# An antibody Fv against a Bacteroidales acylphosphatase

The target is an acylphosphatase from Bacteroidales, a small enzyme of the family that hydrolyses acyl phosphates. The site spans one face of a helix, the loop after it and the neighbouring strands.

Target sequence: MKSVAITVKGRVQGVGYRFFILRHAKELGVKGFVKNLTNGDVYIEATGTPEQIDTLVKHCWSGPISSIVKEVIVEDSPNAHSSLFAIIS

Starting Fv: VH: QVQLVQSGAEVKKPGASVKVSCKASGYTFTRGYINWVRQAPGQGLEWMGDINPYLNKTQYDKKFQGRVTMTRDTSISTAYMELSRLRSDDTAVYYCARGWQRPYSPQIFDVWGQGTTVTVSS VL: DIQMTQSPSFLSASVGDRVTITCRASQGIGKLLAWYQQKPEKAPKRLIYAAINLASGVPSRFSGSGSGTEFTLTISSLQPEDFATYYCQQNYDSFVTFGQGTKLEIK

The two are predicted to dock like this:
Amino acid sequence: MKSVAITVKGRVQGVGYRFFILRHAKELGVKGFVKNLTNGDVYIEATGTPEQIDTLVKHCWSGPISSIVKEVIVEDSPNAHSSLFAIIS
Amino acid sequence: QVQLVQSGAEVKKPGASVKVSCKASGYTFTRGYINWVRQAPGQGLEWMGDINPYLNKTQYDKKFQGRVTMTRDTSISTAYMELSRLRSDDTAVYYCARGWQRPYSPQIFDVWGQGTTVTVSS
Amino acid sequence: DIQMTQSPSFLSASVGDRVTITCRASQGIGKLLAWYQQKPEKAPKRLIYAAINLASGVPSRFSGSGSGTEFTLTISSLQPEDFATYYCQQNYDSFVTFGQGTKLEIK
């Protein structure tokens, strides 16, 4: 199992991005959360197998049709998650 | 500024080996993969493999497995590609290119070396 | 391996033309595709990353579109310096593959 923190930059708020990530994280069985940041970024913490995390990151780059993803920053995280993936505030 | 500077042109005979160097500057060398891509005269781009310079971990395209070795020296921010048992159809320009860190980032080649011409002839 | 097929292989056009180059992937790759321009005896130059994003310093007449298996590179008004060979490249798989290239020539 691996835990990562993901920061997504671009036109990623107000375009259905968090629901897009929620759907894919649930399909994968990844645990954690996604939230909007006040600076316009989307922030994700995720726990899963390396393969699950790799697939989630590919989805982060794709985004929903209305989004423009400029950058996806992935870092190792000490915060492990066991709860079902959720959108939080 | 980010740069990749490669060693000079090589002329080799069939059966020999060649080792091309790629010196990185302007960024933390261990933060990105170094990819090797070749291009035969009049042909397209052919990915050969990459190295994670932090982990010293490589992967090679199947076509080159067994003939190619990719290494690095982090103390001088330099990557190397060695191709052995050269044939005339290995005549090409060999490029190094920086990519994003794997496994969690796609390989997007944002900086390329100038290329190294390797000619294999009898 | 993910096969990348470009069309056309050759394109002849005039300055001022709008040109479109397509790239097809053998499987879905999301938006994980880049476009490169290569002039004779030069290293490739990145034009587009993540299918749609213009790289720094690339003129706005270049644009990319597509997702999944079909992608396009468009030049809205062709300039003399745009005559070059163009390559797509998937970056979905750890084993990178390029399209075969599209040579854009002056008519």
């Amino acid at each position: 199992m691996k835990s990562v923190a993901i920061t997504v930059k671009g036109r990623v708020q107000g375009v259905g991005y968090r629901f897009f990530i929620l759907r894919h994280a649930k399909e994968l069985g990844v645990k954690g959360f996604v939230k909007n940041l006040t600076n316009g970024d989307v922030y994700i913490e995720a726990t899963g197998t390396p393969e699950q995390i790799d697939t989630l990151v590919k989805h982060c780059w794709s985004g929903p049709i209305s989004s423009i993803v400029k950058e996806v920053i992935v870092e190792d995280s000490p915060n492990a998650h066991s709860s079902l993936f959720a959108i939080i505030s | 500024q980010v740069q990749l500077v490669q060693s000079g042109a090589e002329v080799k005979k069939p059966g020999a080996s060649v080792k091309v160097s790629c010196k990185a500057s302007g960024y933390t060398f261990t933060r990105g993969y170094i990819n090797w891509v070749r291009q035969a005269p009049g042909q397209g781009l052919e990915w050969m493999g990459d190295i994670n310079p932090y982990l010293n971990k490589t992967q090679y395209d199947k076509k080159f497995q067994g003939r190619v070795t990719m290494t690095r020296d982090t103390s001088i921010s330099t990557a190397y590609m060695e191709l052995s048992r050269l044939r005339s159809d290995d005549t090409a320009v060999y490029y190094c290119a920086r990519g994003w860190q794997r496994p969690y980032s796609p390989q997007i080649f944002d900086v390329w070396g100038q290329g190294t011409t390797v000619t294999v002839s009898s | 391996d993910i096969q990348m097929t470009q069309s056309p292989s050759f394109l002849s056009a005039s300055v001022g033309d709008r040109v479109t180059i397509t790239c097809r992937a053998s499987q879905g790759i999301g938006k994980l595709l880049a476009w490169y321009q290569q002039k004779p005896e030069k290293a490739p130059k990145r034009l587009i990353y993540a299918a749609i994003n213009l790289a720094s310093g690339v003129p706005s007449r270049f644009s990319g579109s597509g997702s999944g298996t079909e992608f396009t590179l468009t030049i809205s008004s062709l300039q003399p310096e745009d005559f070059a060979t163009y390559y797509c490249q998937q970056n979905y798989d750890s084993f990178v593959t390029f399209g075969q290239g599209t040579k854009l020539e002056i008519k």

Every structure and binding outcome here is computed, not measured. Binder residues are marked HC or LC for heavy or light chain, and unmarked residues belong to the target. Numbering is sequential along each chain.

## CDR-H3, the light chain and the helical face

At the start, HC Y104 in CDR-H3 lies between helix and strands, against K2, I53, D54, V57 and V74. HC P106, LC L32, LC Y49 and LC A50 surround W61. LC L32 in CDR-L1 also rests on K58, as does LC Y92 in CDR-L3, whose backbone hydrogen-bonds to that lysine.

The first design is HC Y104D + LC L32E + LC Y92W, and predicted binding worsens sharply. No reliable pose emerges, so we can only reason from the old contacts. One carboxylate would sit among hydrophobic side chains near D54, and another would replace the leucine against W61. The bulkier tryptophan may also fit poorly at K58.

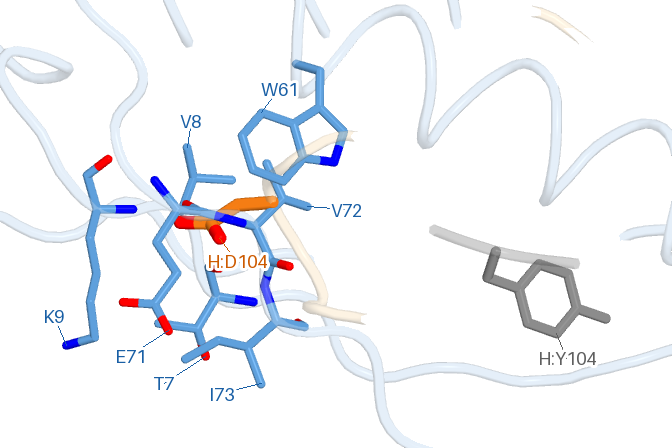
HC Y104D is overlaid on the baseline pose near W61, E71, V72 and I73, with the old side chain gray, the new one orange and target residues blue. In every panel, a dashed line is a polar contact in that particular model; the text goes by what most predictions agree on, which may be fewer bonds.

What HC P103T + HC Y104F + LC L32V does is greatly reduce predicted binding, leaving the docking uncertain. HC P103 only grazes D54, but may stiffen the loop. Phenylalanine lacks the tyrosine hydroxyl, and valine has less reach toward K58 and W61, so any of the three could be responsible.

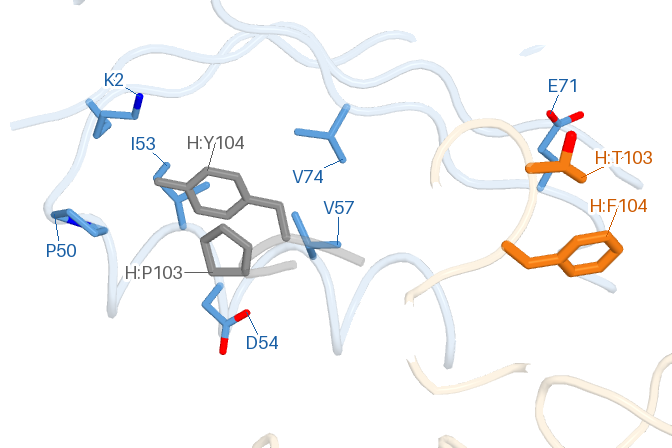
HC P103T + HC Y104F is overlaid on the baseline pose beside K2, I53, D54, V57 and V74.

As a result of HC Y104D + HC P106T, much of the expected affinity is lost. The Fv cannot be placed with confidence even though its light chain is untouched. Both mutations swap a packing ring for a small polar group, probably weakening the hold of CDR-H3 on the helix.

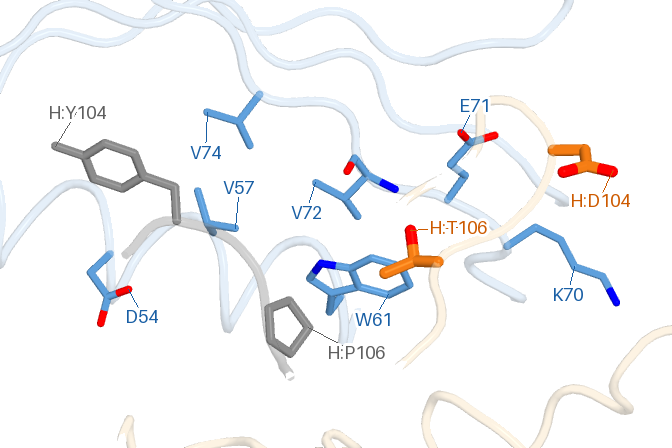
HC Y104D + HC P106T is superposed on the baseline pose with D54, V57, W61 and V74.

Next comes LC L32Q + LC N53W, for which modelled binding is far worse, with no dependable pose. Glutamine puts an amide where leucine met W61. In CDR-L2, LC N53 hydrogen-bonds to the V69 backbone and leans on K70, a geometry that a large indole is unlikely to reproduce.

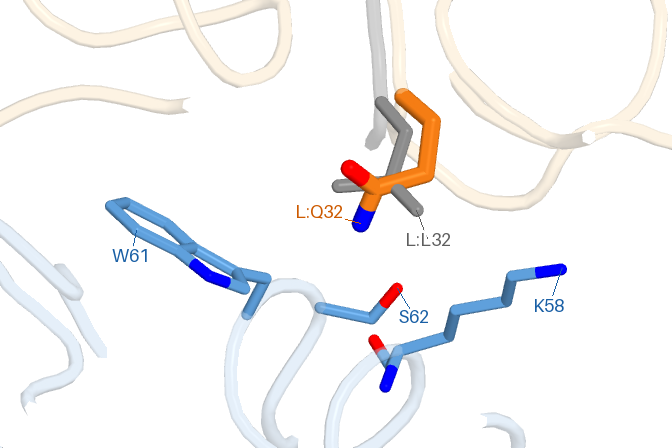
LC L32Q is laid onto the baseline pose beside K58, W61 and S62.

The effect of HC Y104F + LC Y92D is to cut predicted binding severely, and the orientation becomes uncertain. Aspartate next to K58 sounds attractive, but it removes the ring that lay along the lysine. That loss, the missing HC Y104 hydroxyl, or both could explain the result.

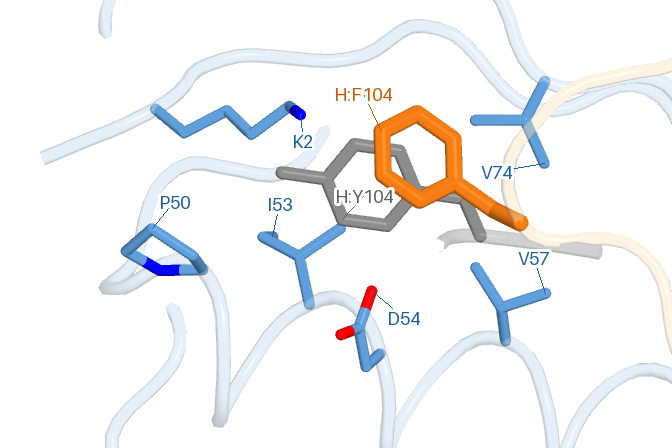
HC Y104F is shown among K2, P50, I53, D54, V57 and V74.

With HC Y104T + LC G30D, computed affinity falls a long way, and no convincing complex forms. Threonine is probably too short to cover the tyrosine's patch. LC G30 only brushes S62, though a charged side chain there could disturb CDR-L1.

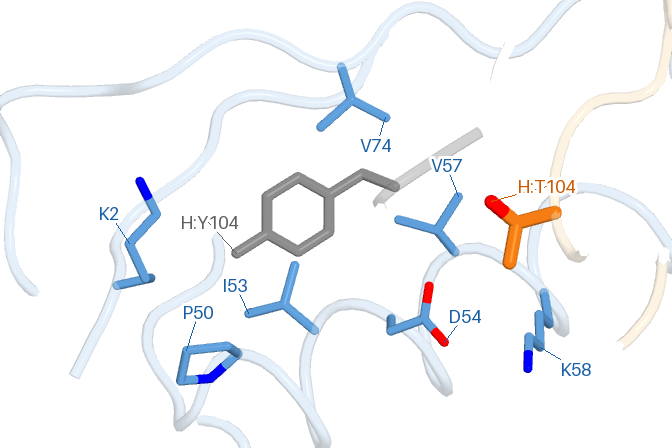
HC Y104T is overlaid on the baseline pose near I53, D54, V57 and V74.

## CDR-L1 and the end of the helix

For LC G30N + LC K31N, the prediction is much weaker binding, without a trustworthy pose. LC K31 sits against S62, hydrogen-bonding through its own backbone and also reaching the serine's backbone. Asparagine is shorter and neutral and may not make that reach, while losing the glycine may alter the loop's turn.

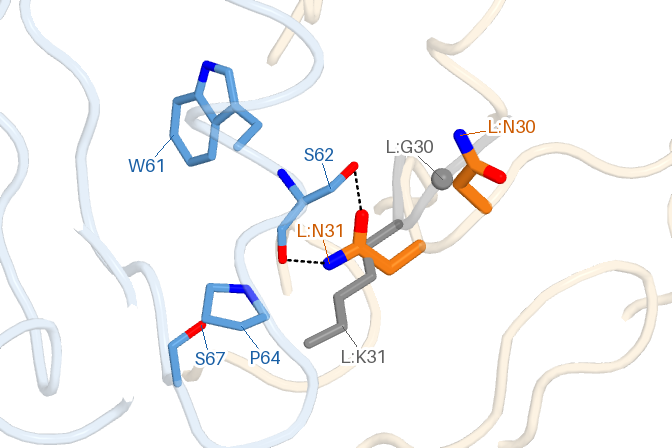
LC G30N + LC K31N is shown with W61, S62, P64 and S67.

What LC K31Y + LC N53D + LC Y92D does is lower expected binding drastically. It changes the partners of S62, V69 and K58 at once, and the placement is unresolved. Aspartate cannot donate a side-chain hydrogen bond as asparagine can, which may matter at the V69 backbone.

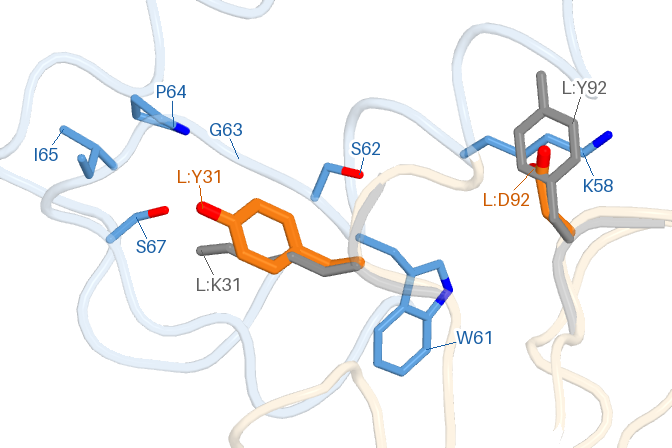
LC K31Y + LC Y92D is superposed on the baseline pose near K58, W61, S62, I65 and S67.

As a result of HC Y104R + LC K31R + LC L32Q, predicted affinity drops steeply, again with no pose worth interpreting. Lysine to arginine preserves the charge, so suspicion falls more on the polar replacements at the two packing positions. The starting Fv is still the baseline.

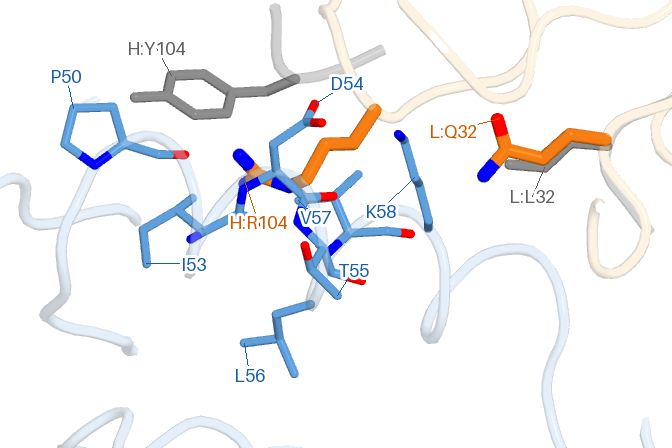
HC Y104R + LC L32Q is laid onto the baseline pose along P50, I53, D54, V57 and K58.

Turning to LC K31R + LC F95P, modelled binding improves, and this becomes the baseline. The arginine keeps the S62 interactions and adds hydrogen bonds to the I65 and S67 backbones, a natural job for a broad guanidinium donor. LC position 95 has no persistent target contact before or after, but nearby LC D93 gains a salt bridge to K58, perhaps because proline reshapes CDR-L3. Either mutation could contribute.

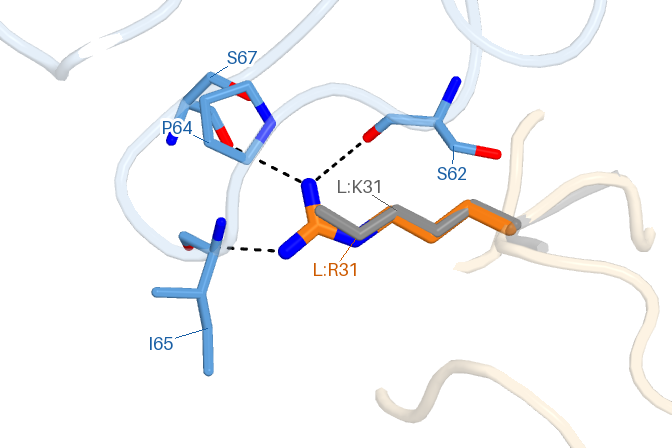
LC K31R is shown beside S62, P64, I65 and S67.

## The loops around W61 and the neighbouring strand

What HC R102Q + HC I108Q does is boost predicted binding, so both mutations join the baseline. Neither CDR-H3 position touches the target consistently in this design or its parent, and the contacts do not explain the gain.

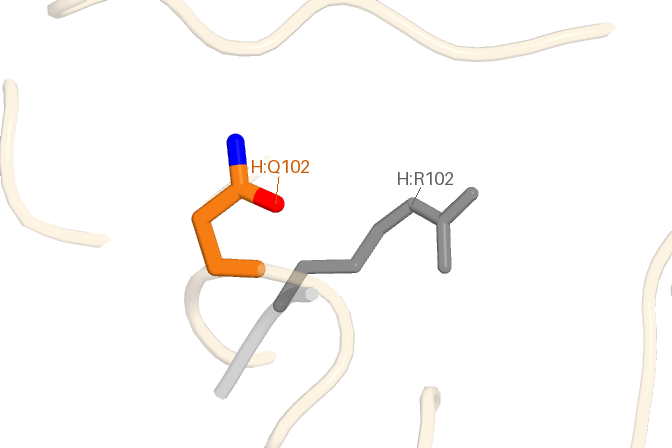
HC R102Q is shown with no target residue near enough to draw.

With HC P103L + LC L33V, expected affinity is lost, and the baseline stands. The new leucine only skims V74. LC position 33 stays out of contact, yet LC A50 loses its packing against W61, which suggests an indirect shift in the light-chain loops.

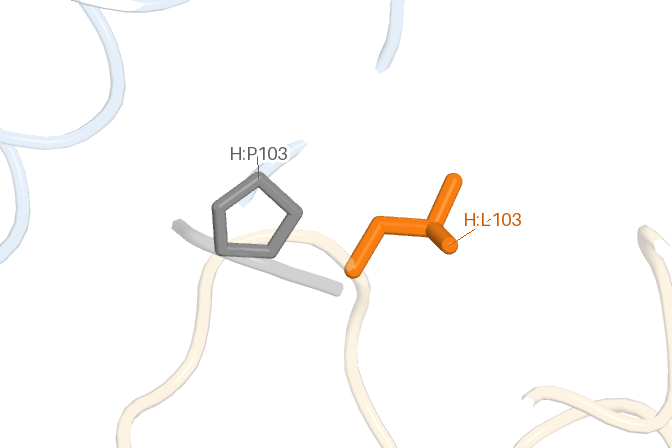
HC P103L is shown with the old binder laid onto the new pose and no target residue near enough to draw.

In the case of HC Y104F + LC L32E, computed binding worsens greatly, and the pose is no longer well defined. In the baseline, the tyrosine contacts K2, I53 and D54, and the leucine still lies on K58 and W61. Glutamate could in principle pair with K58, but burying it beside the indole is probably costly. The tyrosine hydroxyl may also be missed in its partly polar surroundings.

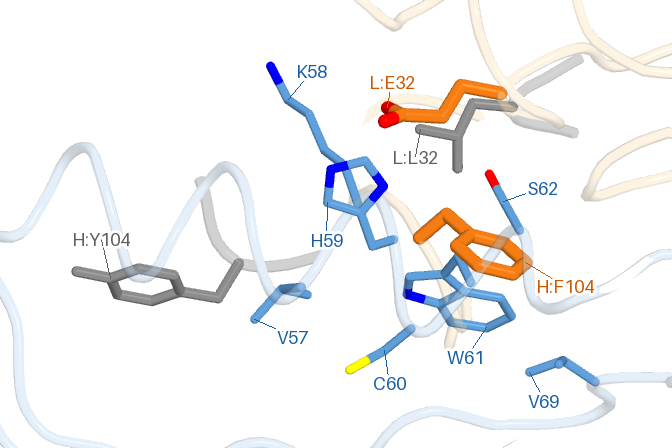
HC Y104F + LC L32E is overlaid on the baseline pose with V57, K58, W61 and S62.

What HC Q101R + HC P103L + LC G30L does is leave predicted binding about where it was, so the baseline is kept. HC position 101 finds no lasting partner with either side chain, and HC L103 only grazes V74 and D76. LC L30 now lies against K58, H59 and S62, but the LC R31 backbone loses its hydrogen bond to S62. Gain and loss may roughly cancel.

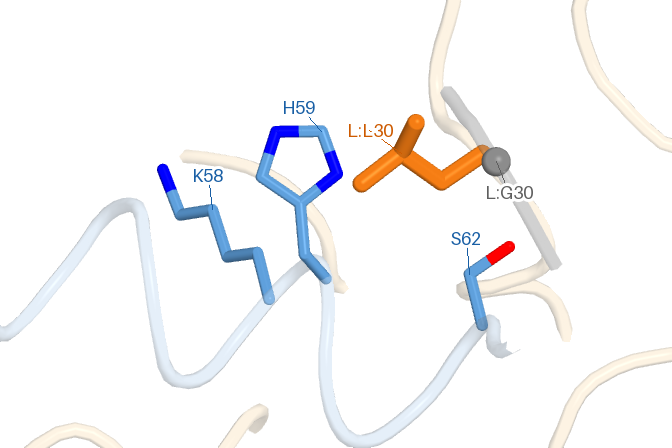
LC G30L is shown against K58, H59 and S62.

As a result of HC P103L + LC G30L + LC L33V, modelled affinity declines, and none is kept. LC L30 makes the same trade of a hydrogen bond for packing, and HC L103 again hardly reaches V74. Both designs containing LC L33V fare worse although it has no steady target contact, so the original leucine may support CDR-L1 from within. The mutation is not tested alone, however.

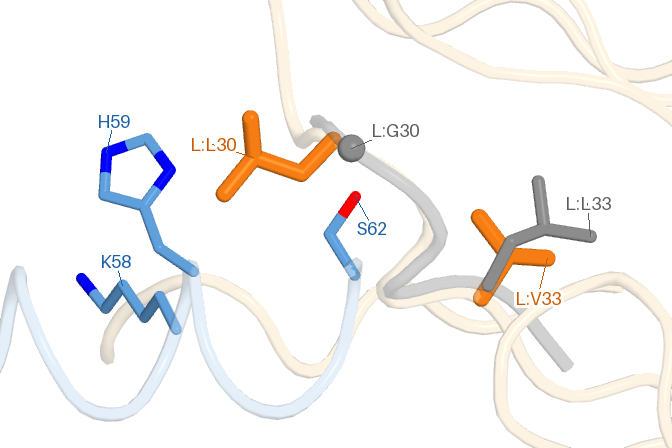
LC G30L + LC L33V is shown with K58, H59 and S62.

For HC W100K + HC F109I + LC V96L, predicted binding improves, and all three are kept. None of these positions contacts the target steadily before or after, but CDR-H3 engages differently. HC Q102 gains a hydrogen bond to the V72 backbone, HC P103 settles on V74, and HC S105 hydrogen-bonds to W61, while HC P106 leaves that ring. The mutations plausibly reposition the loop from its base.

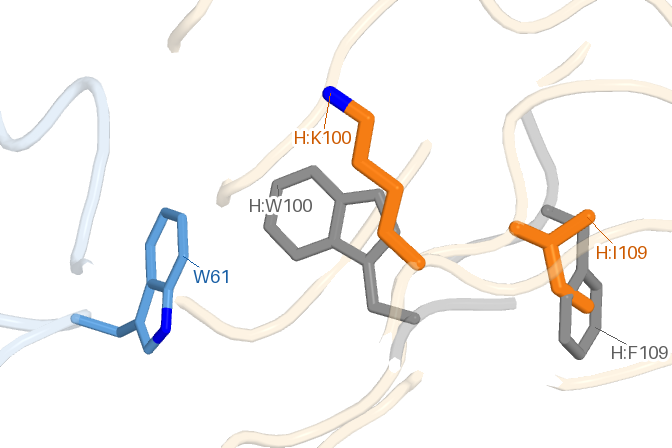
HC W100K + HC F109I is shown with W61.

## The whole interface

That design is the best overall, with a confidently modelled interface and far better predicted binding than the start. It carries HC W100K + HC R102Q + HC I108Q + HC F109I + LC K31R + LC F95P + LC V96L.

Final Fv: VH: QVQLVQSGAEVKKPGASVKVSCKASGYTFTRGYINWVRQAPGQGLEWMGDINPYLNKTQYDKKFQGRVTMTRDTSISTAYMELSRLRSDDTAVYYCARGKQQPYSPQQIDVWGQGTTVTVSS VL: DIQMTQSPSFLSASVGDRVTITCRASQGIGRLLAWYQQKPEKAPKRLIYAAINLASGVPSRFSGSGSGTEFTLTISSLQPEDFATYYCQQNYDSPLTFGQGTKLEIK

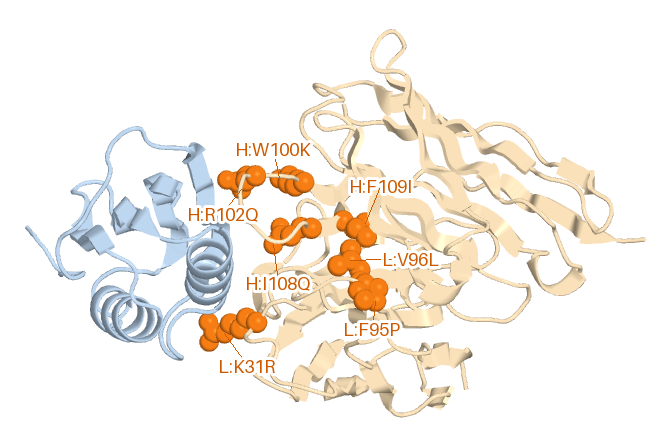
The final complex is shown with the target pale blue, the binder pale orange and side chains that differ from the start as orange spheres.

The predictions favor tyrosine at HC 104, lying against K2, V4, P50, I53 and D54, and leucine at LC 32, against K58 and W61. W61 also takes packing from LC A50 and HC Q108 and a hydrogen bond from HC S105. K58 is suited by an aromatic ring at LC 92 with an acid beside it at LC 93.

Along the target's exposed backbone, they favor hydrogen-bonding side chains: LC R31 for S62, I65 and S67, LC N53 for V69, framework LC Y49 for K70, and HC Q102 for V72 and V74. LC I52 adds hydrophobic contact with I68.

They argue against replacing HC Y104, even with phenylalanine, making LC L32 smaller or polar, changing LC N53 or LC Y92, and, less strongly, shortening LC L33. These warnings all come from combined mutations, so individual blame is uncertain. Overall, the predictions favor keeping the central packing residues, offering a long, positively charged donor at LC 31, and adjusting the positions that support CDR-H3 and CDR-L3.